How can a small helical protein cover a greasy patch while also satisfying the polar groups around it? That is the problem posed by this site on a PD-(D/E)XK nuclease domain-containing protein from Oceanivirga salmonicida, where leucines and aromatic rings lie beside charged side chains and exposed backbone.

Target sequence: KQVYAKDIKTYERAYRTLIATLFNLSGYYIAKVEQKAGIGEADIILLPAYMTRQAKLIELKCVDTPKDIENKHKEAKEQIEAKKYKDYFTDEQLEGLQIYTMICCNYEVSIREVK

Starting binder, a 65-residue minibinder: EEEEEEEEEEKKEEVELILRLIAKILIYIAEIVGPDIESEEEKRRLLRHLANIYDVIAFIMRSAV

Modelled complex:
């Protein structure tokens, strides 16, 4: 239901669940959501499960207009650093960790790798 | 009468938008997972598996409208 247009957190949770579910259905990762990490909660953590070796971290944000997508990618990147989400991982996992930001807008998704 | 027809068309349009979103997410999954897979055979299985997931979801969602 789309009645909570003003509640960005409600929409963000729906996108998070969808993305995590699709990753889990792929069978190559175990997707965990809203995991305690550092001083906050990481949105999506992907742990290798089948023929994969590298953990991944995805921070998800939603915006109302496409022009805000770029700035939101920056905010997500800054949040990953500020909240110390990398603390979730062991030293071995950190060695190959790939980090992404995903920004959702009007049934569209934008993804960026954080270096 | 006319209101009912308009509502059904709006639901169909929303289903197609959601399916487009799901397709884009599945493409991103292929791009994220693919480099971690060493075997070309297994990469083929990945792509086939993701396409099957899309087809099942699309069938269910279109049938509900």
């Amino acid at each position: 239901k789309q009645v909570y247009a003003k509640d960005i957190k409600t929409y963000e949770r729906a996108y998070r669940t969808l993305i995590a579910t699709l990753f889990n259905l792929s069978g190559y990762y175990i997707a965990k959501v809203e995991q305690k990490a550092g001083i906050g909660e990481a949105d999506i953590i992907l742990l290798p499960a089948y023929m994969t070796r590298q953990a991944k971290l995805i921070e998800l944000k939603c915006v109302d207009t496409p022009k805000d997508i770029e700035n939101k990618h920056k905010e997500a990147k800054e949040q990953i650093e500020a909240k110390k989400y990398k603390d979730y991982f062991t030293d071995e996992q950190l060695e190959g960790l790939q980090i992404y930001t995903m920004i959702c807008c009007n049934y569209e998704v934008s993804i960026r790798e954080v270096k | 009468e006319e209101e009912e027809e308009e509502e059904e068309e709006e639901k169909k349009e929303e289903v197609e938008l959601i399916l487009r979103l799901i397709a884009k997410i599945l493409i991103y999954i292929a791009e994220i997972v693919g480099p971690d897979i060493e075997s070309e055979e297994e990469k083929r299985r990945l792509l086939r598996h993701l396409a099957n997931i899309y087809d099942v979801i699309a069938f269910i969602m279109r049938s509900a409208v």

The binder's first helix lies across the target's Leu18, Leu22 and Tyr107, and its second helix meets the target's Tyr28. All structures here are modeled, and every binding outcome is a prediction drawn from them, not a measurement. Each trial is compared with the working design, the best so far.

Q: What happens with glutamate in place of the binder's Asp36, at the end of the first helix?

A: Predicted affinity rises sharply. Aspartate hydrogen-bonds to the target's Tyr29 and rests against Thr52. Glutamate keeps both contacts and adds packing on the target's Gln54, hydrogen bonds to the backbone of Arg53 and Gln54, and a salt bridge with Lys56. The charge is the same, so the extra methylene probably helps by bringing the carboxylate within reach of these partners. Glu36 joins the working design.

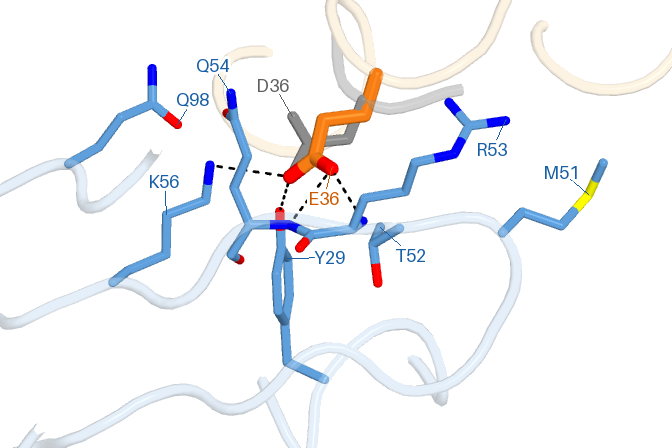
Glutamate in place of Asp36 near the target's Tyr29, Arg53, Gln54 and Lys56, with the old side chain gray, the new one orange and target residues blue. Dashes in these pictures mark polar contacts in a single prediction; the text goes by what most predictions agree on, which may be fewer bonds.

Q: What about glycine in place of Ala23, in the binder's first helix?

A: Computed binding goes down. Neither residue has a steady contact with the target, so the cause may be indirect: glycine's flexibility tends to weaken a helix. Alanine stays.

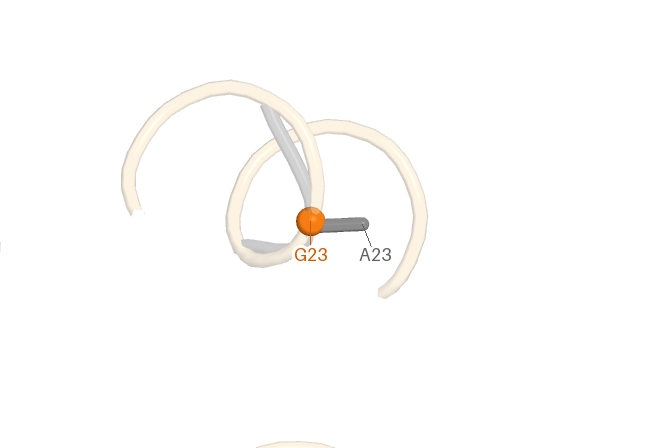
Glycine in place of Ala23, with no target residue close enough to draw.

Q: How does the binder fare with leucine in place of Glu3, lysine in place of Glu8 and arginine in place of Lys12?

A: Predicted binding is improved. These first-helix positions make no lasting target contact before or after, so contacts offer no explanation. Thinning out a very acidic stretch might help, but no single edit can be credited. All three are carried forward.

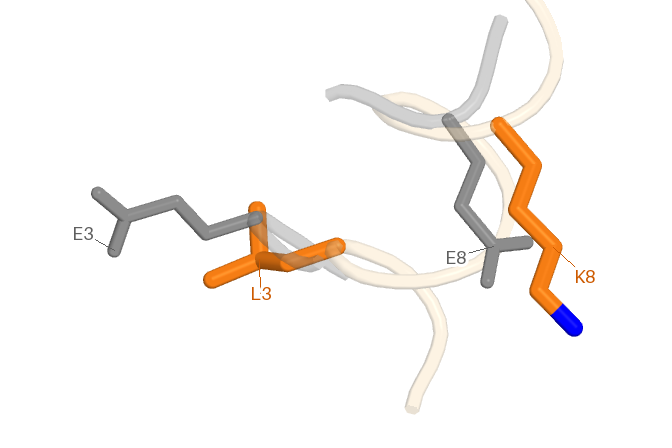
Leucine in place of Glu3 and lysine in place of Glu8, with no target residue near enough to show.

Q: What follows from glycine in place of Glu1, at the binder's tip, and isoleucine in place of Leu46, in its second helix?

A: The variant outperforms the working design in silico. Position 1 stays clear of the target, and isoleucine sits against the target's Tyr28 as leucine does. Nearby, the binder's Ile37 moves from the target's Tyr28 to Met51, and His49 settles on Tyr28, while His49 and Ile53 lose contacts with the target's Leu25. This reshuffling does not reveal which edit helps. Both are kept.

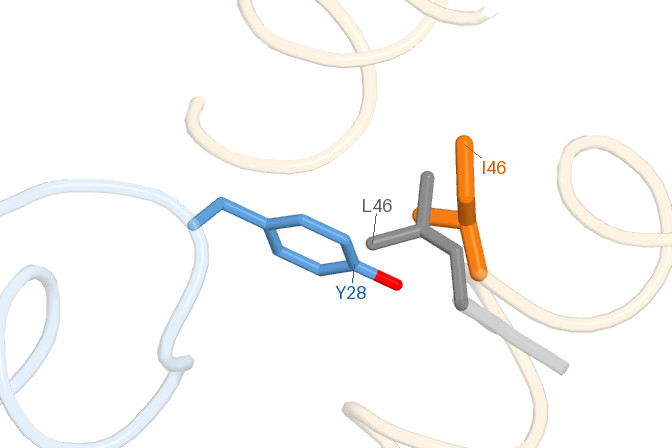
Isoleucine in place of Leu46 beside the target's Tyr28.

Q: What does isoleucine in place of Leu21 do, midway along the binder's first helix?

A: Predicted affinity falls steeply. Leucine nestles among the target's Tyr15, Leu18, Tyr107, Glu108 and Val109, whereas isoleucine holds only the tyrosines. The binder's Leu26 also slips off the target's Leu22. Since these side chains are isomers, shape is the likely cause: isoleucine branches nearer the backbone and seems to fill the space poorly. Leucine stays.

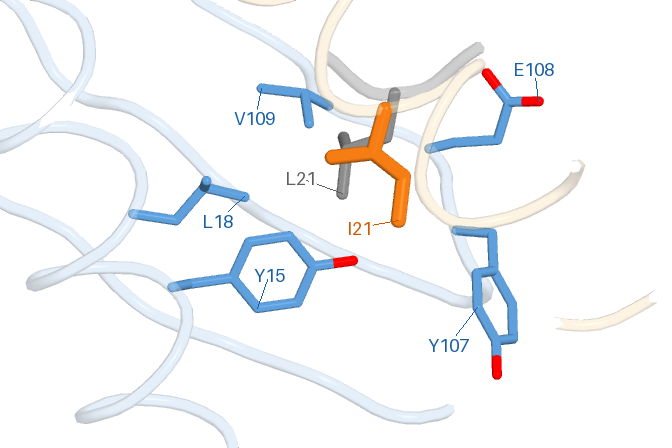
Isoleucine in place of Leu21 among the target's Tyr15, Leu18, Tyr107, Glu108 and Val109.

Q: What if the binder has leucine in place of Lys24, lysine in place of Glu36 and valine in place of Ile37?

A: The edits are predicted to destabilize the complex greatly, and the binder adopts a different pose. Position 24 loses its salt bridge with the target's Glu108, and position 37 leaves the target's Met51. Lys36 merely grazes the target's Gln2, with the glutamate's network gone. A positive charge should be unwelcome beside the target's Lys56, though the edits' effects cannot be separated. None is kept.

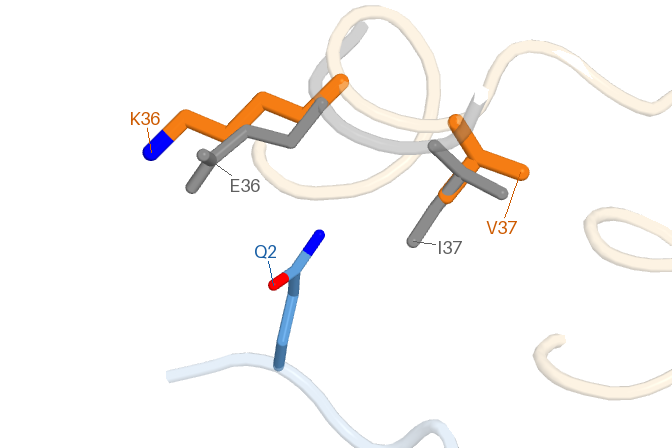
Lysine in place of Glu36 and valine in place of Ile37, with the target's Gln2 drawn and the old binder laid onto the new pose.

Q: What about phenylalanine in place of Leu17 and methionine in place of Leu21, a turn apart in the binder's first helix?

A: Computed binding goes down heavily. Phe17 keeps the contact with the target's Tyr107. Met21 reaches the target's Tyr15, Tyr107 and Val109 but misses Leu18 and Glu108, and the binder's Ile25 also leaves Leu18. An unbranched chain may fit less snugly here, although the new ring could share the blame. Both leucines remain.

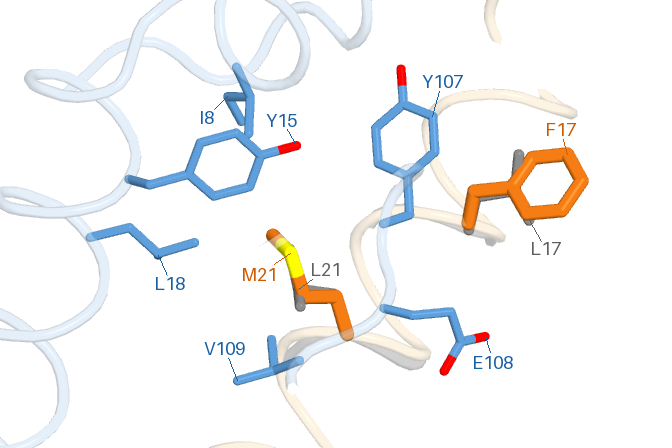
Methionine in place of Leu21 and phenylalanine in place of Leu17 near the target's Tyr15, Leu18 and Tyr107.

Q: What comes of valine in place of Ile37 and arginine in place of Glu38, in the binder's loop, with phenylalanine in place of Ile53?

A: Predicted binding is greatly reduced. Phe53, on the second helix, turns a glancing contact into packing against the target's Leu22, Leu25 and Ser26. However, the binder's Leu26 and Leu50 lose their contacts with Leu22 and Ser26, suggesting that the ring crowds them out. Val37 only brushes the target's Met51, and Arg38 replaces an acid near the target's Arg53 with a like charge. Any of these could contribute, and the set is dropped.

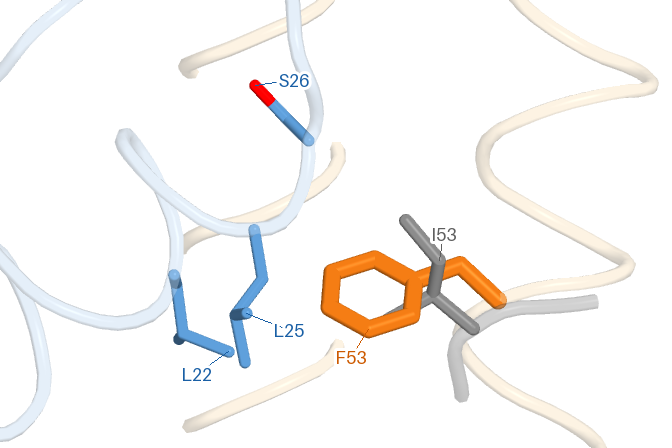
Phenylalanine in place of Ile53 beside the target's Leu22, Leu25 and Ser26.

Q: How do isoleucine in place of Glu14 and glutamine in place of Lys24 affect the binder?

A: Predicted binding is essentially unchanged. Ile14 gives up the hydrogen bond to the target's Tyr107 and scarcely meets the ring. Gln24 trades the salt bridge with the target's Glu108 for a hydrogen bond to the backbone of Val109. Either the lost polar contacts matter little or the new bond offsets them. The working design stands.

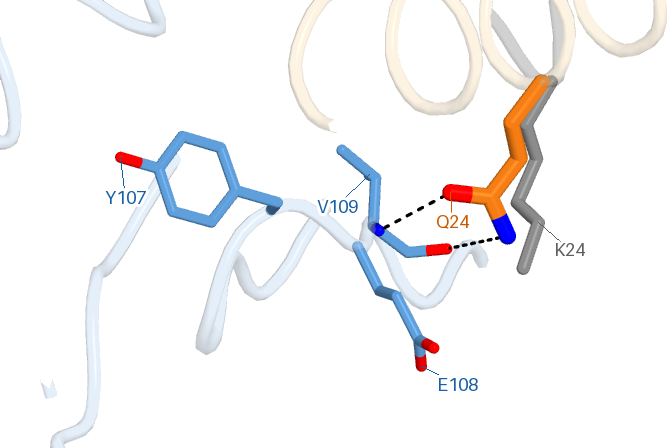
Glutamine in place of Lys24 near the target's Tyr107, Glu108 and Val109.

Q: What happens with methionine in place of Glu14, tyrosine in place of Ile22 and valine in place of Ile25, all in the binder's first helix?

A: The variant underperforms badly in silico, and the model cannot place it reliably. In the working design, Glu14 bonds to the target's Tyr107, both isoleucines cover the target's Leu18 and Leu22, and Ile25 also reaches Ile19. Enlarging one while shortening the other may spoil that fit, but no trustworthy new contacts confirm this. The edits are discarded.

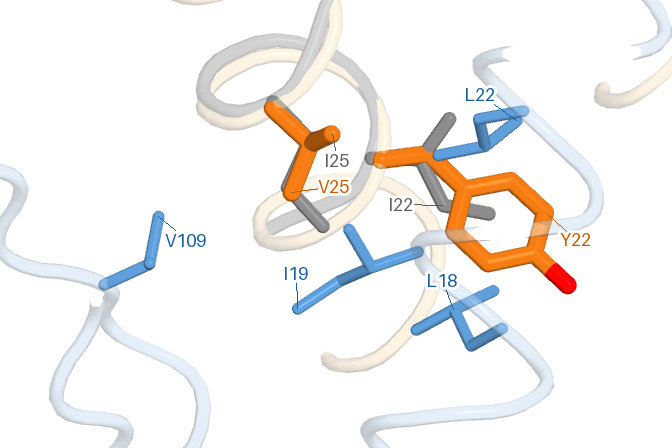
Valine in place of Ile25 and tyrosine in place of Ile22, with the target's Leu18, Ile19, Leu22 and Val109.

Q: In the binder's second helix, what about aspartate in place of Glu41, phenylalanine in place of Ile46 and leucine in place of Met61?

A: Predicted affinity falls. Of these positions only 46 steadily meets the target, and it still lies on the target's Tyr28. Elsewhere, amid some new contacts, the binder's Ile32 leaves the target's Phe23 and Tyr29, and Glu36 loses its bond to the Arg53 backbone. The larger ring may nudge the binder, though it is not tested alone. Nothing is carried forward.

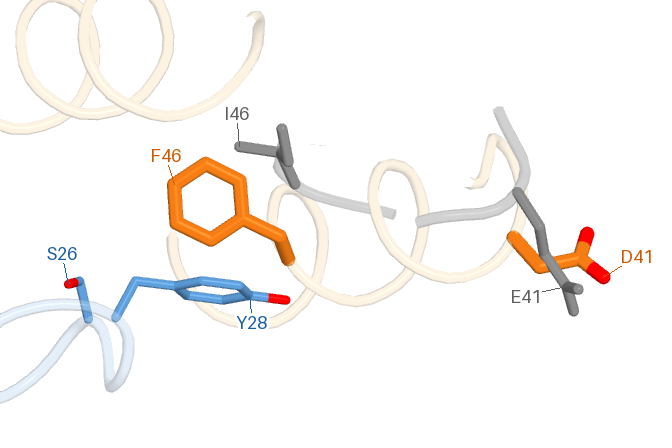
Phenylalanine in place of Ile46 and aspartate in place of Glu41, with the target's Ser26 and Tyr28.

Q: What if the binder carries methionine in place of Leu17, arginine in place of Leu21 and arginine in place of Leu26?

A: Computed binding drops drastically, and no dependable pose emerges. The original leucines cover the target's Tyr107, the pocket beside Leu18, and Leu22, respectively. Burying charges against such oily surfaces is usually costly, which plausibly accounts for the result. The leucines stay.

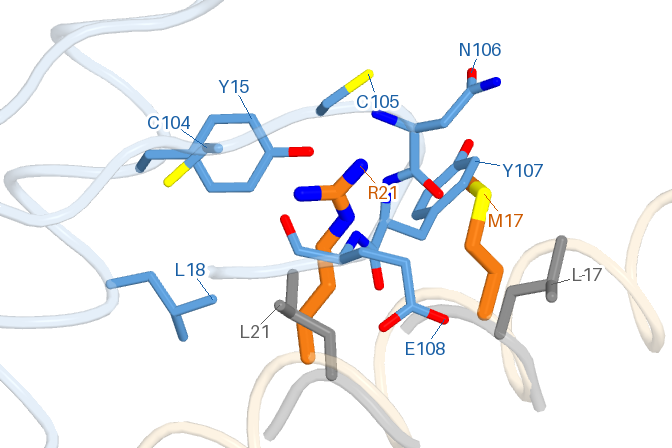
Arginine in place of Leu21 and methionine in place of Leu17, laid onto the earlier pose near the target's Tyr15, Leu18 and Tyr107.

Q: How does the binder respond to threonine in place of Leu21 and valine in place of Ile53?

A: Predicted binding is reduced. Thr21 keeps the target's Tyr15 and Tyr107 but loses Leu18, Glu108 and Val109. Its new hydrogen bond to the Tyr107 backbone may partly repay the lost packing. Position 53 remains marginal, just skimming the target's Leu25. Neither edit is adopted.

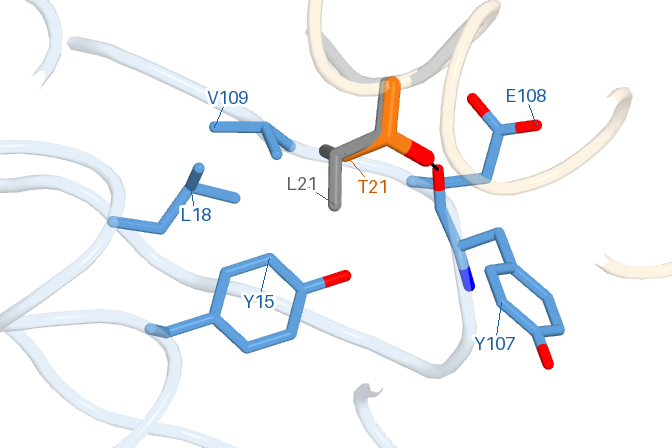
Threonine in place of Leu21 among the target's Tyr15, Leu18 and Tyr107.

Q: What results from asparagine in place of the binder's Glu38, with leucine in place of Ile46?

A: Computed binding holds about level. Asn38 loses a faint contact with the target's Arg53. Leu46 rests on the target's Tyr28, and the neighboring contacts largely revert to their starting arrangement. Either isomer appears acceptable, which casts doubt on crediting Ile46 for the earlier gain. The working design keeps Glu38 and Ile46.

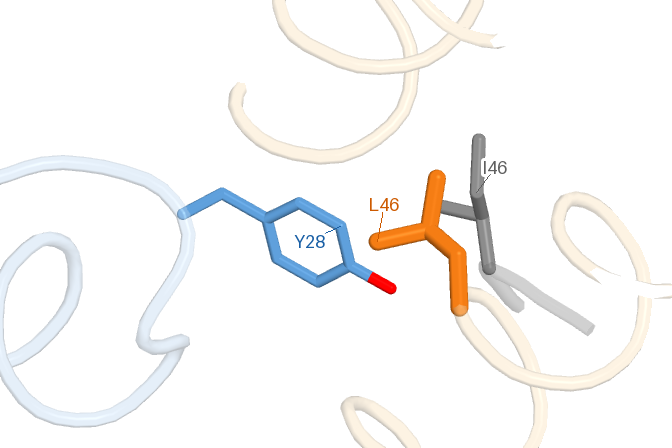
Leucine in place of Ile46 beside the target's Tyr28.

Q: What does phenylalanine in place of the binder's Leu21 do?

A: It is predicted to destabilize the complex. The ring retains all of leucine's partners and adds the target's Ile19 and Cys104. Yet the binder's Tyr28 loses its packing and backbone hydrogen bond at the target's Val109, shifting toward Tyr100 and Met102, and the binder's Ile25 leaves the target's Leu18. The extra bulk apparently costs its neighbors more than it gains. Leucine stays.

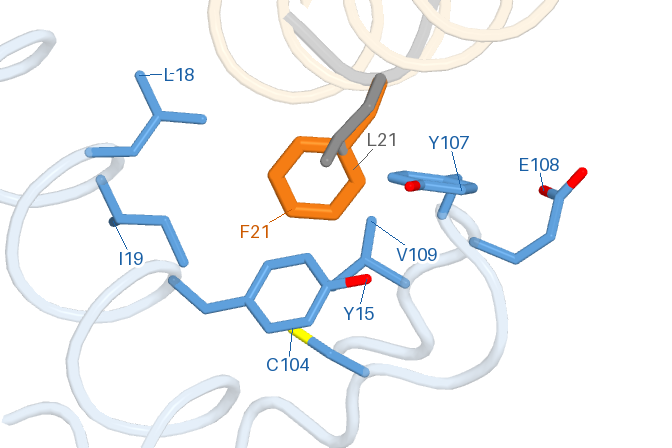
Phenylalanine in place of Leu21 among the target's Tyr15, Leu18, Ile19, Cys104 and Val109.

Q: What about lysine in place of Leu21 and leucine in place of Ile46 in the binder?

A: Predicted affinity falls a long way, and the binder's placement becomes too uncertain to read. Leucine at 46, facing the target's Tyr28, is tolerated in other designs, so lysine is the likely cause. It would bring a charge into the largely nonpolar pocket by the target's Tyr15 and Leu18. Both edits are dropped.

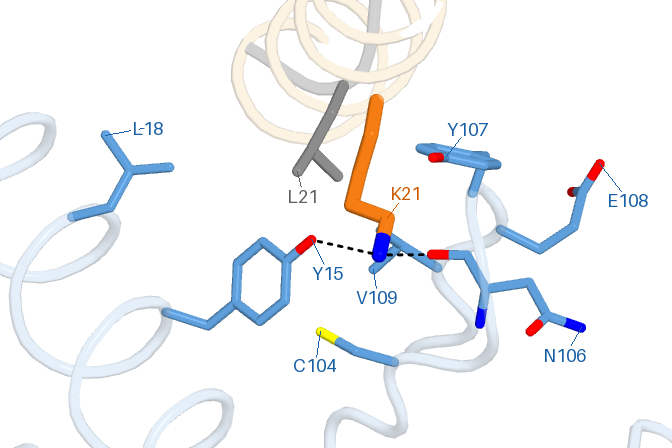
Lysine in place of Leu21, with the target's Tyr15, Leu18, Tyr107 and Val109.

The best design overall comes from the fourth trial and carries Gly1, Leu3, Lys8, Arg12, Glu36 and Ile46. Its modeled interface is confident, and its predicted binding is far better than the starting binder's.

Final sequence: GELEEEEKEEKREEVELILRLIAKILIYIAEIVGPEIESEEEKRRILRHLANIYDVIAFIMRSAV

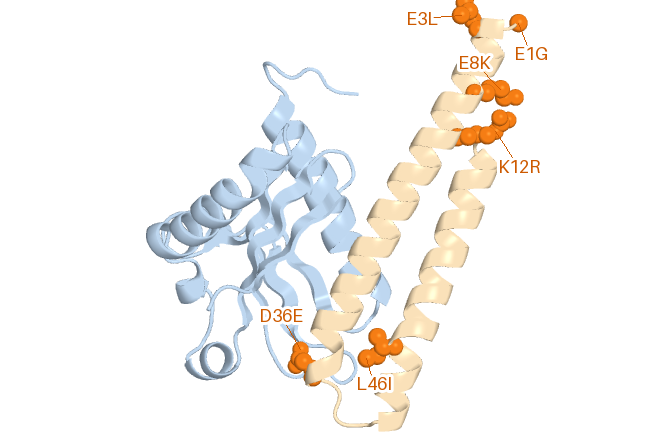
The final complex, with the target pale blue, the binder pale orange and side chains that differ from the start as orange spheres.

For this target, the predictions favor a closely fitted aliphatic core. Binder position 21 wants leucine, which beats every replacement tried in the pocket formed by the target's Tyr15, Leu18, Tyr107 and Val109. Around it, the best design keeps Leu17 and Ile18 on the target's Tyr107, and Ile22, Ile25, Leu26, Ile29 and Ile32 along the surface from the target's Leu18 to Phe23. The binder's Tyr28 hydrogen-bonds to the target's Val109 backbone.

At the rim, the predictions favor glutamate at binder position 36, long enough to reach the target's Lys56 and the Arg53 and Gln54 backbone. Position 46 accepts leucine or isoleucine against the target's Tyr28, and positions 14 and 24 show some latitude. The predictions argue against charges in the core, lysine at 36, glycine at 23, and bulky rings that gain contacts by displacing their neighbors.